# Side-chain swaps in an antibody against ribonuclease St

The target is guanyl-specific ribonuclease St, an RNA-cleaving enzyme from Saccharopolyspora erythraea. The binder, an antibody Fv, faces a site made mostly of loops and rich in acidic residues.

Target sequence: EAPCGDTSGFEQVRLADLPPEATDTYELIEKGGPYPYPEDGTVFENREGILPDCAEGYYHEYTVKTPSGDDRGARRFVVGDGGEYFYTEDHYESFRLTIVN

Starting design: VH: EVQLLESGGGLVQPGGSLRLSCAASGFTVSQYLISWVRQAPGKGLEWVSSILGKGGKIYYADSVKGRFTISRDNSKNTLYLQMNSLRAEDTAVYYCARQLQEKDGSPDNEDVWGQGTTVTVSS VL: QAVLTQPASLSASPGASASLTCTLRSGINVQYHYIYWYQQKPGSPPQYLLRYYSDSVKQQGSGVPSRFSGSKDASANAGILLISGLQSEDEADYYCMIWLRGNDVFGGGTKLTVL

All structures and outcomes here are computed by a model, so they are plausible predictions that no measurement has checked. H: and L: mark the binder's heavy and light chains, and residues without a prefix belong to the target. Numbering is sequential along each chain.

## H:Lys103Gly and L:Gly102Ser

Q: H:Lys103 in CDR-H3 rests against His91, while L:Gly102 in CDR-L3 has no lasting contact. With glycine and serine in their respective places, does the design bind more or less avidly than the start?

A: Far more avidly, the model predicts, and both swaps carry forward. H:Gly103 only grazes Glu61 and Tyr92, while L:Ser102 hydrogen-bonds to the Arg47 backbone. The new bond may help, as may a more flexible CDR-H3, but their contributions cannot be separated.

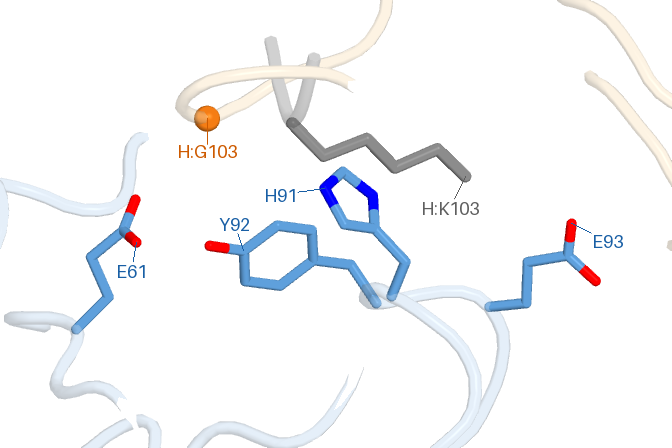
H:Lys103Gly, with the old residue gray, the new one orange, and target Glu61, His91, Tyr92 and Glu93 blue. Here and below, any dashes link polar atoms that lie close in one sampled model; the text follows the consensus of the predictions, so the two can differ.

## L:Tyr32Leu and L:Trp99Tyr

Q: L:Tyr32 in CDR-L1 covers Val43, Glu56 and Gly57, and L:Trp99 in CDR-L3 lies against Glu45 and Arg47. Do leucine and tyrosine undermine the best design so far?

A: Yes, predicted binding weakens, and the pair is dropped. L:Tyr99 hydrogen-bonds to Arg47 but leaves Glu45, and L:Leu32 misses Glu56. L:His33 also loses its hydrogen bond to Glu45. The larger aromatics probably cover these loops better.

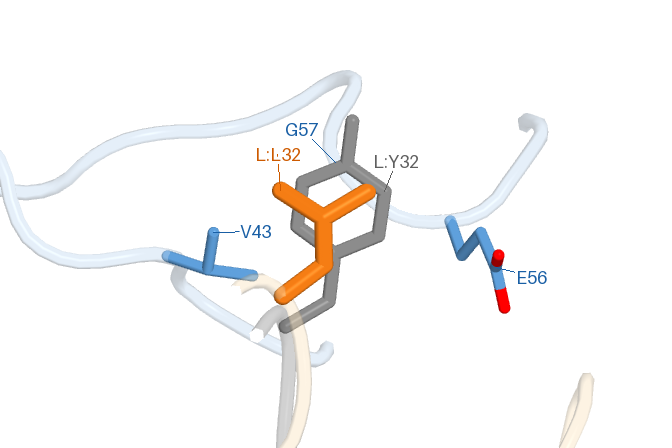
L:Tyr32Leu beside target Val43, Glu56 and Gly57.

## H:Leu33Val

Q: H:Leu33 in CDR-H1 leans on Arg47. What does shortening it to valine do to the interaction?

A: Nothing notable; the modelled interaction holds, and leucine stays. Valine touches Glu48 instead, and H:Lys54 gains a salt bridge to that glutamate, perhaps offsetting the lost contact.

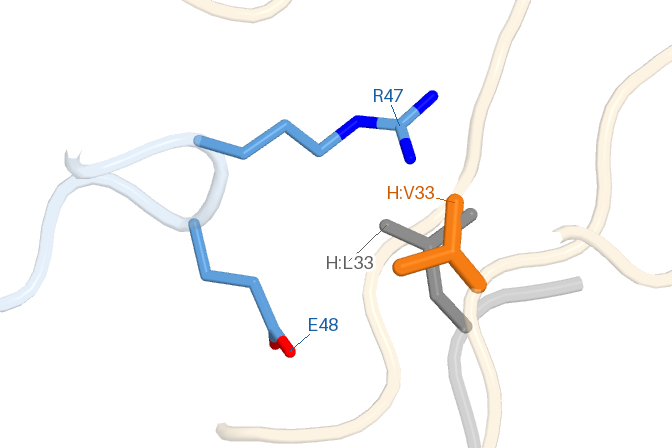
H:Leu33Val beside target Arg47 and Glu48.

## L:His33Asn

Q: L:His33 in CDR-L1 hydrogen-bonds to Glu45 and Glu56. What is the call on asparagine: keep, cut or indifferent?

A: Cut; predicted binding worsens sharply. Asparagine retains the bond to Glu56 but loses Glu45. The histidine ring likely spans these carboxylates in a way the shorter amide cannot.

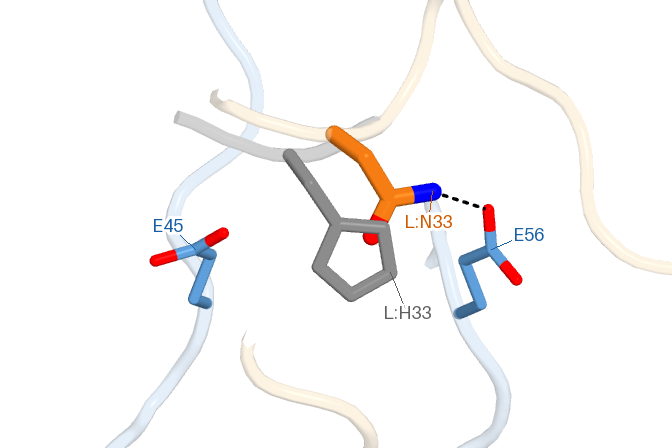
L:His33Asn with target Glu45 and Glu56.

## H:Leu33Val and L:Ser102Asn

Q: H:Leu33 touches Arg47, and L:Ser102 bonds to that arginine's backbone. With valine and asparagine, is the design likely to gain or lose affinity?

A: It is expected to lose affinity, so neither swap is taken. Valine still meets Arg47, but asparagine only brushes it, without the hydrogen bond. Since valine alone is neutral, asparagine is the likelier cause, perhaps fitting poorly so near the target backbone.

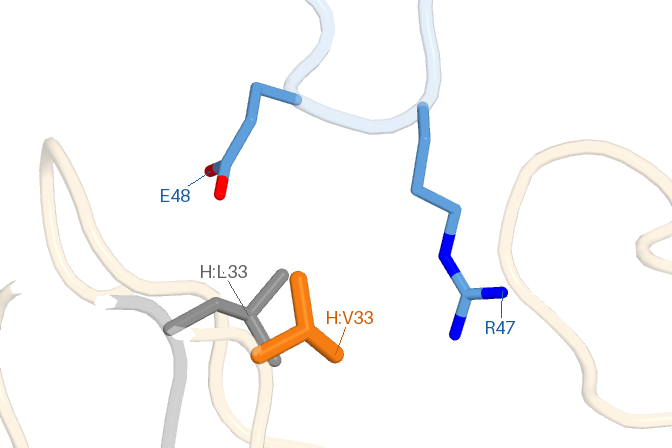
H:Leu33Val near target Arg47 and Glu48.

## H:Asp104Trp

Q: H:Asp104 in CDR-H3 just grazes His91. Does a design with tryptophan here bind more or less avidly than the best so far?

A: Less avidly, by prediction, so aspartate stays. Tryptophan lies against Glu39, and its backbone bonds to Arg76 and His91. However, L:Tyr32 loses Val43 and Glu56, and the L:Asn29 backbone releases Glu56. Accommodating the bulky ring may disturb the light chain's seating.

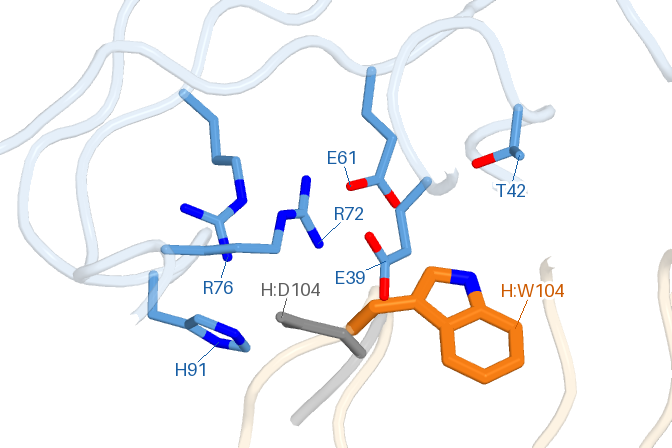
H:Asp104Trp among target residues including Glu39, Arg76 and His91.

## H:Leu100Pro and L:Ile28Val

Q: H:Leu100 in CDR-H3 makes no persistent contact, and L:Ile28 in CDR-L1 hardly reaches Glu56. Do proline and valine undermine the best design so far?

A: No, predicted binding keeps pace, though the swaps are not adopted. The contacts are unchanged, suggesting that neither side chain contributes much directly.

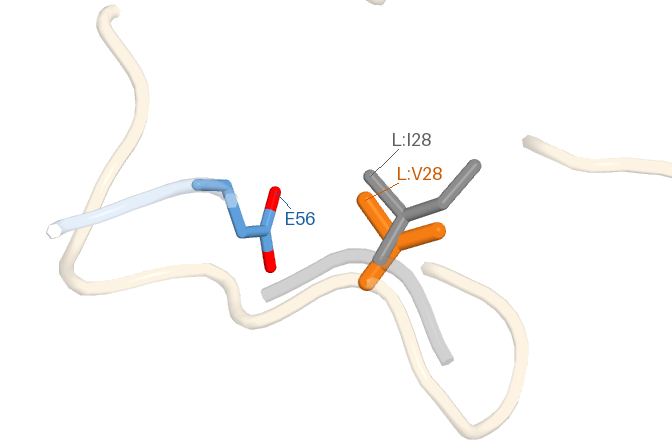
L:Ile28Val near target Glu56.

## H:Glu102His and H:Asp104Glu

Q: In CDR-H3, H:Glu102 nestles against Phe44 and the like-charged Glu45, hydrogen-bonding to the backbone of Glu45, Asn46 and Arg47. H:Asp104 skims His91. What do histidine and glutamate do to the interaction?

A: They loosen it in the model and are dropped. H:His102 touches Phe44 and Tyr92 and bonds to Glu61. H:Glu104 forms salt bridges with Arg72 and Arg76 and bonds to His91, but sits near acidic Glu61. These gains apparently fail to replace the lost bonds to the target backbone.

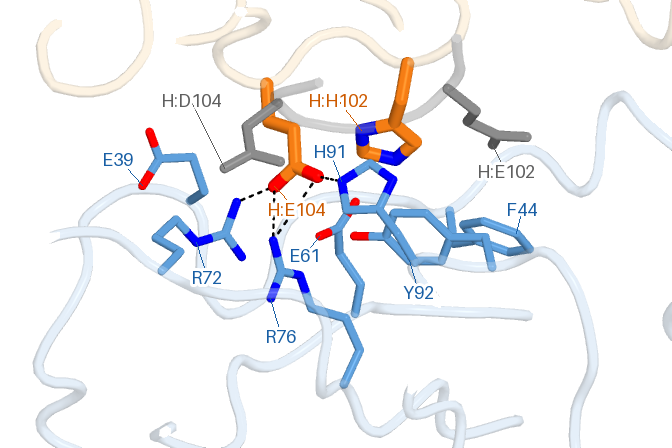
H:Glu102His and H:Asp104Glu with target Phe44, Glu61, Arg72, Arg76, His91 and Tyr92.

## H:Lys57His

Q: H:Lys57 in CDR-H2 lies against Glu1 and forms a salt bridge with it. Is histidine a swap to keep, cut or treat with indifference?

A: Cut; computed binding worsens. Histidine leaves Glu1 and makes only faint contact with Glu48. Being shorter and mostly uncharged, it probably cannot sustain the salt bridge.

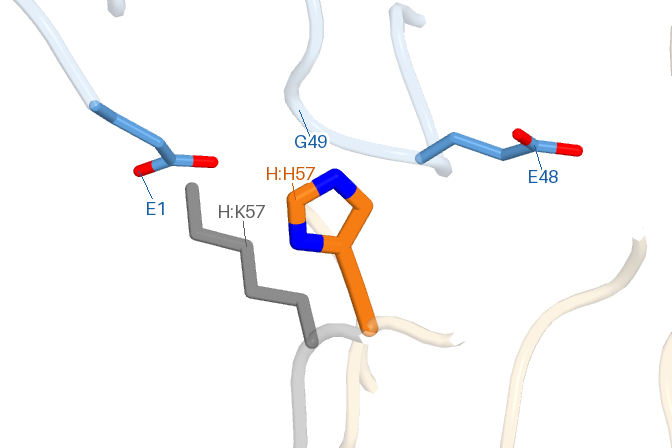
H:Lys57His with target Glu1, Glu48 and Gly49.

## L:Tyr34Asn

Q: L:Tyr34 in CDR-L1 only brushes Thr42 and Glu45. Is asparagine likely to gain or lose affinity?

A: A slight gain is predicted, making this the best design so far. L:Asn34 hydrogen-bonds to Glu45 through both side chain and backbone, while L:Val57 loses contact with Thr42. Engaging Glu45 may account for the small advantage.

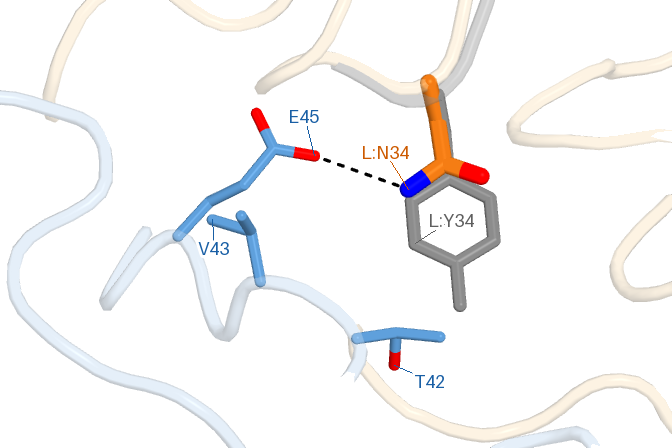
L:Tyr34Asn beside target Thr42, Val43 and Glu45.

## L:Arg101Asn and L:Ser102Asn

Q: In CDR-L3, L:Arg101 forms a salt bridge with Asp53 and bonds to the Cys54 backbone, while L:Ser102 bonds to the Arg47 backbone. With asparagine at both positions, is binding more or less avid?

A: Far less avid, the model predicts, and the pair is dropped. Neither asparagine holds a contact, and L:His33 and the L:Asn34 backbone lose their bonds to Glu45. Serine's replacement is already suspect, and losing arginine's reach and charge probably adds to the cost.

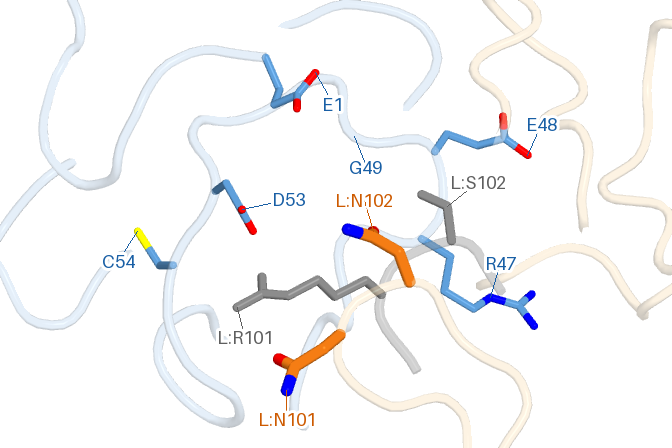
L:Arg101Asn and L:Ser102Asn near target residues including Arg47, Asp53 and Cys54.

## H:Glu102Trp and L:Trp99Asp

Q: H:Glu102 bonds to the backbone from Glu45 to Arg47, and L:Trp99 rests on Glu45 and Arg47. Do tryptophan and aspartate, respectively, undermine the best design so far?

A: Yes, predicted binding falls steeply, so neither is kept. H:Trp102 loses the backbone bonds and merely skims Thr42, Glu61, His91 and Tyr92. L:Asp99 forms a salt bridge with Arg47 but puts negative charge beside Glu45. Either swap could be responsible, as both remove contacts with this central loop.

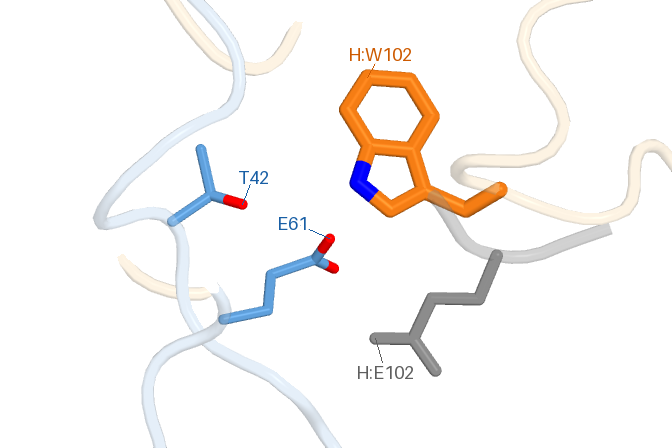
H:Glu102Trp near target Thr42 and Glu61, with the old binder superimposed on the new pose.

## H:Leu100Gln and L:Val57Arg

Q: In the best design so far, the H:Leu100 backbone bonds to Arg47, and L:Val57 in CDR-L2 touches Glu39. What do glutamine and arginine do to the interaction?

A: They loosen the predicted interaction and are set aside. L:Arg57 bonds to Thr42 and the Glu39 backbone and pairs with Glu61, but approaches the positive Arg72. H:Gln100 loses the bond to Arg47. That loss, the charge repulsion, or both may outweigh the gains.

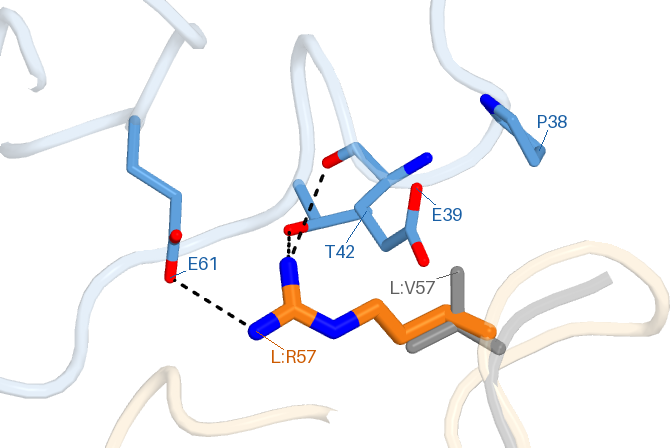
L:Val57Arg with target Pro38, Glu39, Thr42 and Glu61.

## H:Leu33Val and L:Asn34Phe

Q: H:Leu33 rests on Arg47, and L:Asn34 hydrogen-bonds to Glu45. What is the call on valine and phenylalanine: keep, cut or indifferent?

A: Keep; predicted binding improves. Valine stays on Arg47, while phenylalanine settles against Thr42 and retains the backbone bond to Glu45. The H:Gly53 and H:Lys54 backbones gain bonds to Glu48, though L:Ser102 loses its bond to the Arg47 backbone. Phenylalanine may supply ring packing without having to accommodate tyrosine's hydroxyl. Valine alone is neutral in an earlier background, but the swaps could cooperate here.

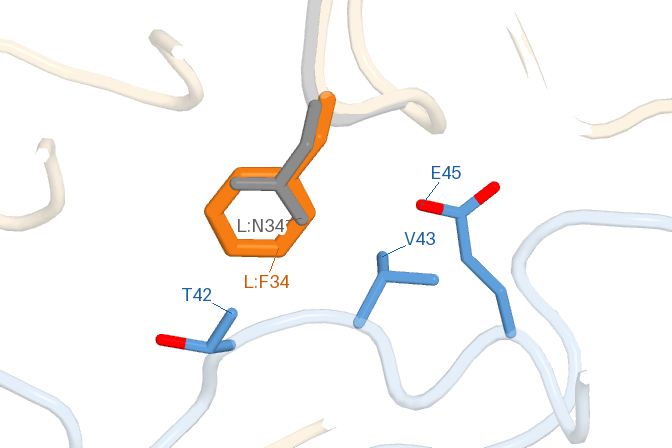
L:Asn34Phe beside target Thr42, Val43 and Glu45.

## The resulting design and what the target wants

This last design is the best overall, with a confidently modelled interface and far better predicted binding than the start. It carries H:Leu33Val, H:Lys103Gly, L:Tyr34Phe and L:Gly102Ser.

Final design: VH: EVQLLESGGGLVQPGGSLRLSCAASGFTVSQYVISWVRQAPGKGLEWVSSILGKGGKIYYADSVKGRFTISRDNSKNTLYLQMNSLRAEDTAVYYCARQLQEGDGSPDNEDVWGQGTTVTVSS VL: QAVLTQPASLSASPGASASLTCTLRSGINVQYHFIYWYQQKPGSPPQYLLRYYSDSVKQQGSGVPSRFSGSKDASANAGILLISGLQSEDEADYYCMIWLRSNDVFGGGTKLTVL

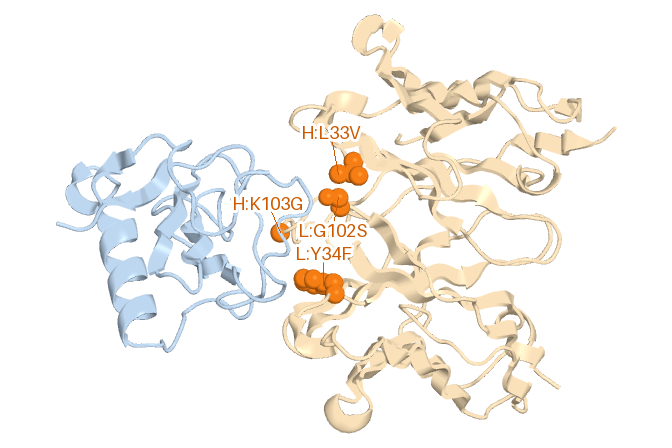
The final complex, with the target pale blue, the binder pale orange, and side chains that differ from the start as orange spheres.

The predictions favor a binder built around the target loop from Thr42 to Glu48. H:Glu102 offers its backbone a carboxylate, L:His33 bonds to Glu45, and the aromatics L:Tyr32, L:Phe34 and L:Trp99 cover its surface. Around this core, they favor long, positive side chains, with L:Arg101 facing Asp53 and H:Lys57 facing Glu1, along with the small pair H:Gly103 and L:Ser102. Several of these preferences rest on paired swaps.

The predictions disfavor shortening those polar anchors, putting bulky rings at H:102 or H:104, and trading hydrogen bonds to the central loop for new salt bridges, especially beside a like charge. Added contacts alone do not ensure better predicted binding.